# Side-chain swaps in a nanobody against a Paenibacillaceae anti-sigma factor antagonist

Target, the anti-sigma factor antagonist: MNSMLELNIVPFDAGLSVTLKGDLDQQAEQKIRSVLDWEDGLGEDRRYLILNLHEVNFINSAGMALLIRIARAGRKKGFHTFICGASAHYQKLFRMVGLTEYVMLYPDDYAALQRIEALESGV

Starting nanobody: EVQLVESGGRLVRTGGSLRLSCAASGLPFGLFAMSWFRQAPGKEREVVADISRRSGRTWHADFVKGRFTISRDNAKNTVYLQMNSLKPEDTAVYYCARTDARRSRLTLHWGQGTQVTVSS

Folding the sequences together gives this model.
Amino acid sequence: MNSMLELNIVPFDAGLSVTLKGDLDQQAEQKIRSVLDWEDGLGEDRRYLILNLHEVNFINSAGMALLIRIARAGRKKGFHTFICGASAHYQKLFRMVGLTEYVMLYPDDYAALQRIEALESGV
Amino acid sequence: EVQLVESGGRLVRTGGSLRLSCAASGLPFGLFAMSWFRQAPGKEREVVADISRRSGRTWHADFVKGRFTISRDNAKNTVYLQMNSLKPEDTAVYYCARTDARRSRLTLHWGQGTQVTVSS
């Protein structure tokens, strides 16, 4: 296995920021579940999950399905999923496969955090 | 702002136990989620454990599950990391941290860290 998905998780008061590095494929689900059980939610104090894809090289159909499952779990468990840092190519694919029905897309983590800040202040 | 001071790191043998402390000063401690991170030589900083605000709900990274336990004492403004069954791979500088999400940036507020060394 030449390239493995790496995760960098930064918890904050309102949520979790997860930076993904490598490939989102069939093996990614097990790796992400080892540190994040999204089907249990983020805890009562946390309502935001940021998935930063800036360092993701490749996403196949299994990776797309995984992102959809994570975002749908958020709707059920009371957290909002934000995706940032995806290339224009993948942003287009995300819209085509319907992922944007479940997630908020932002160009970078700055924009995602700006929106979270506004939501937390009630604006 | 909250100031964070870690303590308790030292040399221990494989299989040993150690408790780290992180004293916080400033605003009411119970209003903040707190985390422990570690950084081994030549590696990126990684989250080890996290404890939520008032509820005290905890999370632990898989590589320390069953061995490490985060806890907090809000009356003493202190967060703890109880470390059992220590392994040489646990050798690292351990940091207590709070992550501020204000001004549209994630800013980690770290203590100075405390060195844990596990000898074989």
């Amino acid at each position: 296995m030449n390239s493995m998905l790496e995760l960098n998780i930064v918890p904050f008061d309102a949520g979790l920021s997860v930076t993904l590095k490598g490939d989102l494929d069939q093996q990614a689900e097990q790796k992400i579940r080892s540190v994040l059980d999204w089907e249990d939610g983020l805890g009562e104090d946390r309502r935001y999950l940021i998935l930063n894809l800036h360092e993701v090289n490749f996403i196949n159909s299994a990776g797309m399905a995984l992102l959809i499952r994570i975002a749908r779990a958020g709707r059920k468990k009371g957290f909002h999923t934000f995706i940032c840092g995806a290339s224009a190519h993948y942003q287009k694919l995300f819209r085509m496969v319907g992922l944007t029905e479940y997630v908020m897309l932002y160009p970078d983590d700055y924009a995602a955090l700006q929106r979270i800040e506004a939501l937390e202040s009630g604006v | 702002e909250v100031q964070l001071v870690e303590s308790g790191g030292r040399l221990v043998r494989t299989g040993g136990s150690l408790r780290l402390s992180c004293a916080a000063s400033g605003l009411p401690f119970g209003l903040f989620a707190m985390s422990w991170f570690r950084q081994a030589p030549g590696k990126e900083r990684e989250v080890v454990a996290d404890i939520s605000r008032r509820s005290g709900r905890t999370w632990h990274a898989d590589f320390v599950k069953g061995r490490f336990t985060i806890s907090r004492d809000n009356a003493k403004n202190t967060v703890y990391l109880q470390m059992n069954s220590l392994k040489p791979e646990d050798t690292a500088v351990y940091y207590c941290a709070r992550t501020d999400a204000r001004r549209s940036r994630l800013t980690l507020h770290w203590g100075q860290g405390t060195q844990v060394t596990v000898s074989s």

The site centres on a target strand carrying I9, V10, P11 and F12, followed by D13. The nanobody's CDR2 meets the charged target loop G43–R46, while CDR3 reaches the target helix bearing Y110, L113 and E117. Numbering is sequential along each chain, and residues belong to the nanobody unless marked as the target's.

All structures and effects on binding are computed, so they are plausible estimates rather than measurements. Each candidate is built on and compared with the baseline, the best design so far.

## 1. R98N

The R98N candidate is predicted to be a worse binder than the starting design. R98 in CDR3 forms a salt bridge with target D13, which neutral asparagine cannot replace. That may explain the decline, although the candidate has no reliable pose.

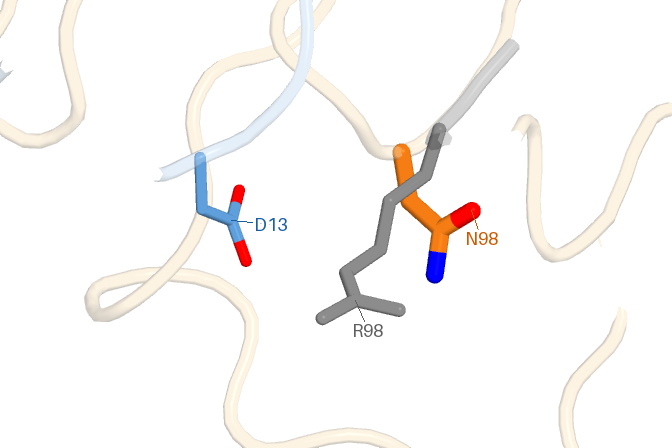
R98N overlaid on the baseline pose near target D13, with the old side chain gray, the new one orange and the target blue. Dashes in these pictures mark polar contacts in a single prediction; the text goes by what most predictions agree on, which may be fewer bonds.

## 2. S52Y+S55R

With S52Y+S55R, the modelled interface binds worse. In CDR2, S52 hydrogen-bonds to target D45 and S55 rests against target E44. The larger replacements may fit this loop poorly, but their placement is uncertain and neither can be blamed alone.

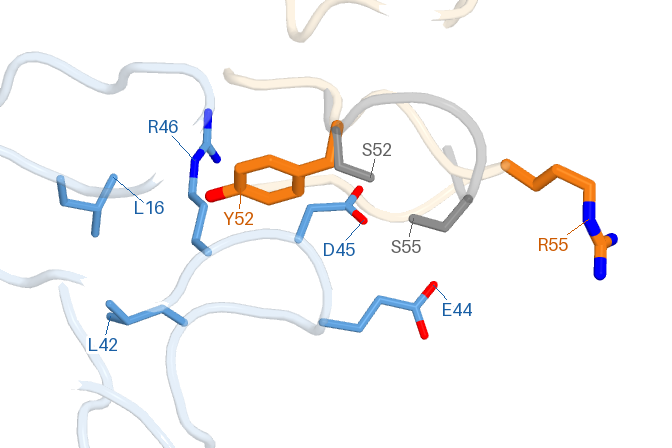
S52Y+S55R overlaid on the baseline pose near target E44, D45 and R46.

## 3. S104Q

It would seem that S104Q lowers predicted affinity. S104 in CDR3 sits against target Y110, L113 and Q114, and hydrogen-bonds to target E117 through both backbone and side chain. No dependable pose emerges, but glutamine may be too long for so close an approach.

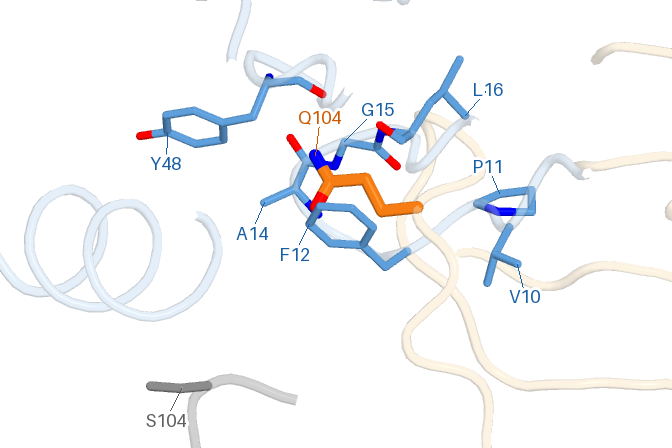
S104Q overlaid on the baseline pose, with target V10, P11 and F12.

## 4. S52R

For S52R, the prediction is better binding. Arginine gives up serine's contacts with target D45, reaches target D13 and R46, and hydrogen-bonds to the target E44 backbone. Elsewhere, R57 gains salt bridges with target E44 and D45, and D62 moves from target S34 to a backbone bond with target V35.

These gains appear to outweigh the like charge of target R46 and the lost contacts of A33 with target D13 and W59 with target V35. S52R enters the baseline.

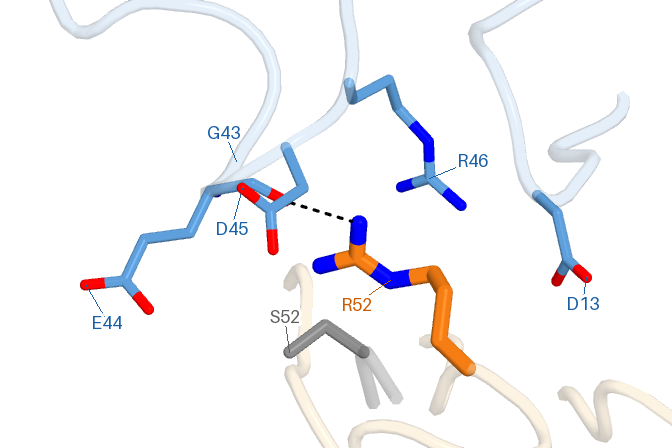
S52R beside target D13, E44, D45 and R46.

## 5. S104L+L106N

Under S104L+L106N, predicted binding moves sharply downward. Leucine adds bulk where S104 meets the target helix, while asparagine puts a polar group where L106 touches target F12 and L113. Either could be harmful, and the candidate cannot be placed with confidence.

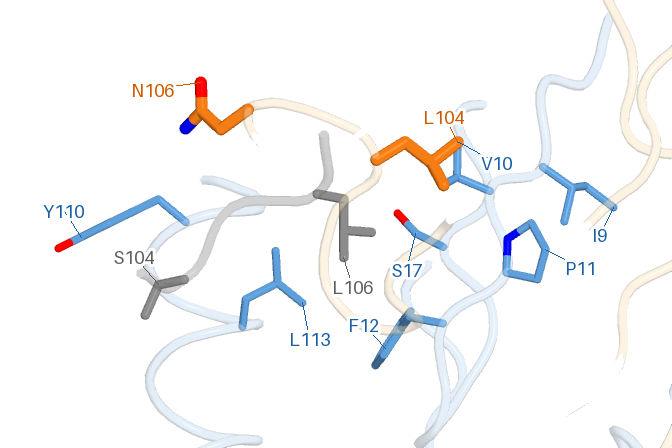
S104L+L106N overlaid on the baseline pose near target V10, F12, Y110 and L113.

## 6. D50I

The D50I candidate looks like a far worse binder in the prediction. Framework residue D50 lies against target P11 and forms a salt bridge with target R46. The new pose is unresolved, but isoleucine presumably deprives that arginine of its charge partner.

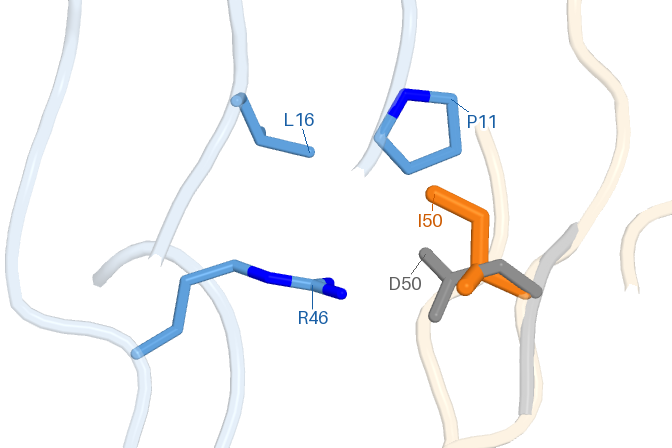
D50I overlaid on the baseline pose near target P11, L16 and R46.

## 7. R53P

With R53P, the interface is expected to bind far worse. R53 in CDR2 forms a salt bridge with target D13 in the baseline, and the candidate has no trustworthy pose. Besides removing the charge, proline restricts the backbone and lacks an amide hydrogen, which may distort the loop.

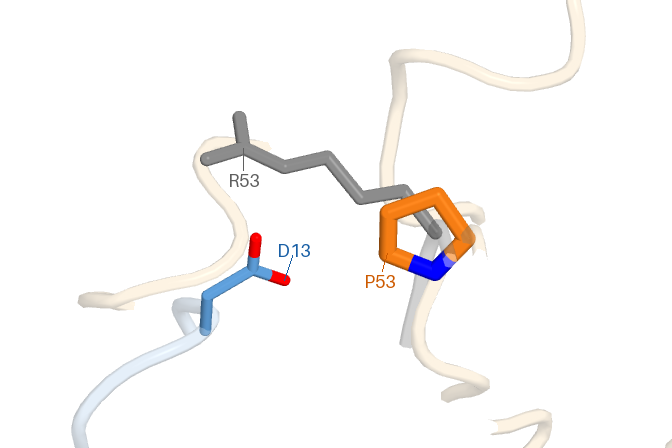
R53P overlaid on the baseline pose near target D13.

## 8. S104A

S104A appears to leave computed affinity much lower. Alanine removes the hydroxyl that bonds to target E117, and no clear pose remains. A nonpolar side chain may occupy this tight spot without offering anything in return, though the size of the drop is hard to explain.

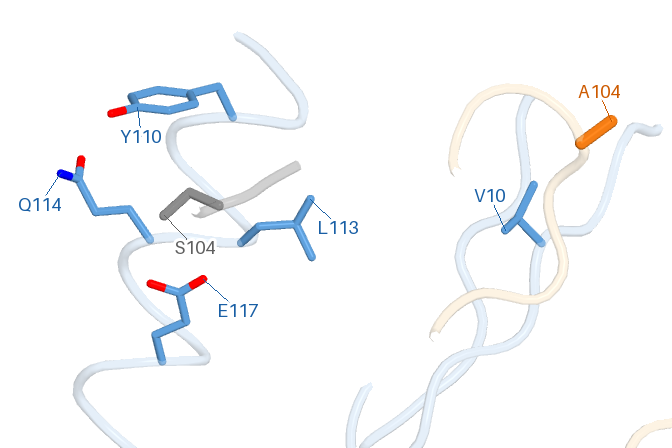
S104A overlaid on the baseline pose near target Y110, L113, Q114 and E117.

## 9. R57S

The call on R57S is better predicted binding. This CDR2 position trades salt bridges with target E44 and D45 for hydrogen bonds to the same residues, the first through its backbone. R52 gains a salt bridge with target D13, bonds to the backbones of target D13 and D45, and escapes the charge of target R46. A smaller, neutral neighbour may let R52 settle more favourably. R57S is carried forward.

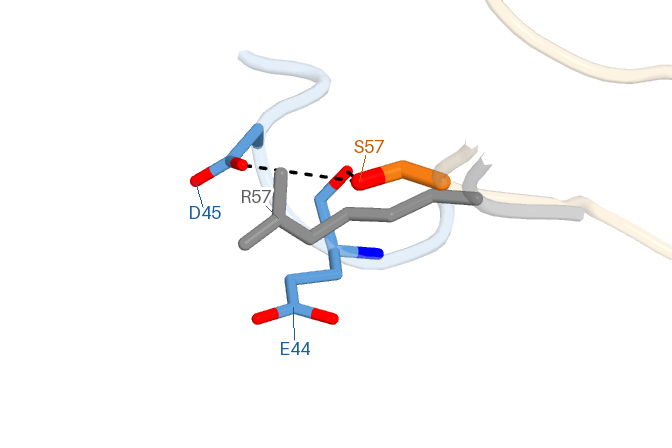
R57S beside target E44 and D45.

## 10. F29V+S104G

For F29V+S104G, the direction of predicted binding is upward. Position 29 in CDR1 makes no consistent target contact before or after. G104 keeps the backbone bond to target E117 but loses serine's packing and side-chain bond, so the contacts do not explain the gain. Glycine may allow a loop shape unavailable to alanine, but its effect cannot be separated from that of F29V. Both swaps are kept.

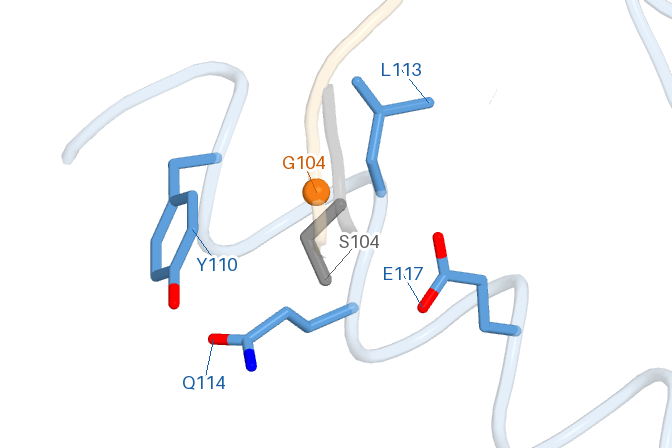
S104G beside target Y110, L113, Q114 and E117.

## 11. A101L

The A101L candidate is modelled as a better binder than the baseline. A101 in CDR3 only grazes target E117, whereas leucine lies against target F12, L113 and E117, probably filling a largely nonpolar gap between strand and helix. R105 gains contact with target Y110, while L106 loses its contact with target L113. A101L joins the baseline.

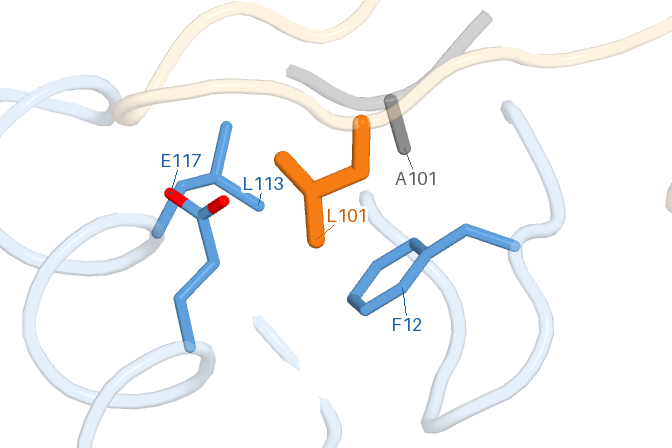
A101L beside target F12, L113 and E117.

## 12. F32Y

With F32Y, the modelled interface binds about the same. Neither ring at this CDR1 position holds a lasting contact with the target, so the added hydroxyl presumably finds no partner there. The baseline keeps F32.

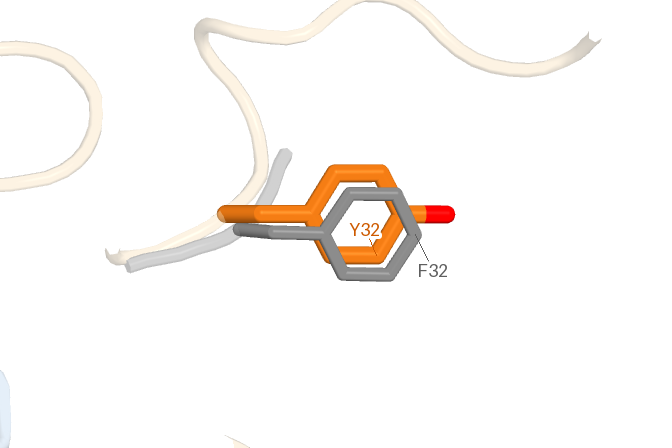
F32Y, with no target residue near enough to draw.

## 13. G30E+A33S+R53W

It would seem that G30E+A33S+R53W raises predicted affinity. In CDR1, position 30 still makes no stable contact, while S33 rests on target F12 where alanine only brushed target D13. In CDR2, W53 loses arginine's salt bridge and backbone bond to target D13 and scarcely touches it.

L31 now contacts target D13. R52, which had drifted back toward target R46, leaves it and the target E44 backbone to regain its salt bridge and hydrogen bond with target D13. This rearrangement may account for the gain, but no single swap can be credited. All three are kept.

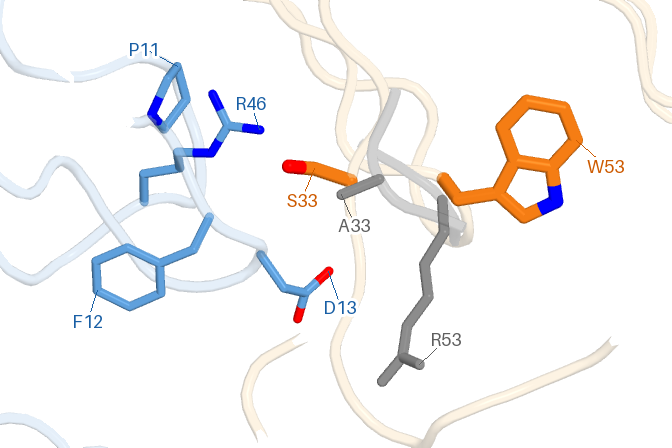
A33S and R53W beside target P11, F12, D13 and R46.

## 14. L101E

For L101E, the prediction is worse binding. Glutamate still touches target F12 and bonds to the target D13 backbone, but loses leucine's contacts with target L113 and E117. L31's contact and R52's bonds with target D13 also go, and R52 again approaches target R46. A negative charge probably suits this nonpolar gap poorly, especially near target E117. L101 stays.

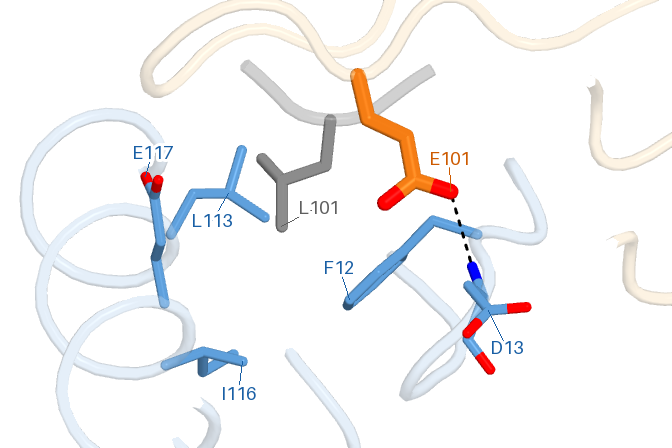
L101E beside target F12, D13, L113 and E117.

## 15. D50G+R103K+L106W

Under D50G+R103K+L106W, expected binding falls steeply. Glycine removes the charge partner of target R46, and tryptophan may crowd the place where L106 meets target F12 and L113. R103 in CDR3 makes a backbone bond to target E117, which lysine could in principle keep. The pose is uncertain, the effects cannot be separated, and no swap is retained.

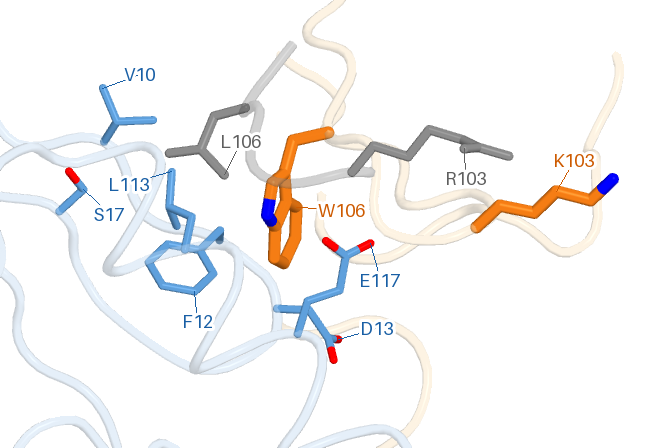
L106W and R103K overlaid on the baseline pose near target V10, F12, L113 and E117.

## 16. D50K

The D50K candidate is predicted to be a far worse binder than the baseline. Lysine puts a positive charge where aspartate paired with target R46. Repulsion is plausible, though no reliable pose shows it, and the loss of that pairing would also fit both earlier swaps here. D50 stays.

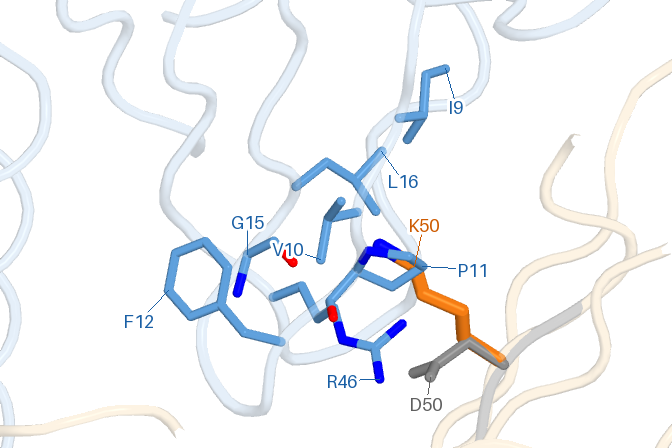
D50K overlaid on the baseline pose near target P11, L16 and R46.

## The resulting design

The best design is candidate 13, which carries F29V+G30E+A33S+S52R+R53W+R57S+A101L+S104G. It is predicted to bind far better than the starting nanobody, and its interface is modelled with confidence.

Final sequence: EVQLVESGGRLVRTGGSLRLSCAASGLPVELFSMSWFRQAPGKEREVVADIRWRSGSTWHADFVKGRFTISRDNAKNTVYLQMNSLKPEDTAVYYCARTDLRRGRLTLHWGQGTQVTVSS

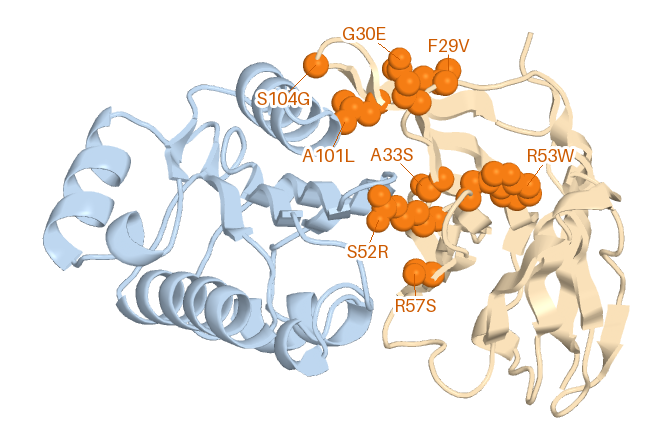
The final complex, with the target pale blue, the nanobody pale orange and the changed side chains as orange spheres.

## What this target wants from a binder

Along the target strand and helix, the predictions favour nonpolar side chains of moderate size. L101 and L106 both cover target F12 and L113 in the final model, while V47, W59 and L108 cover target I9 to P11. T99 hydrogen-bonds to the strand's backbone, and the backbones of R103 and G104 hold target E117. Position 104 appears to suit serine or glycine, although glycine is tested only alongside F29V.

At the charged loops, placement seems to matter more than total positive charge. The favoured arrangement has aspartate at 50 facing target R46, arginine at 52 bridging target D13, D45 and E120, and serines at 55 and 57 bonding to target D45.

The predictions argue against replacing D50, and against proline at 53, asparagine at 98, glutamate at 101, and alanine or glutamine at 104. Polar or very bulky residues at 106 also look unfavourable, but that evidence comes only from combined swaps.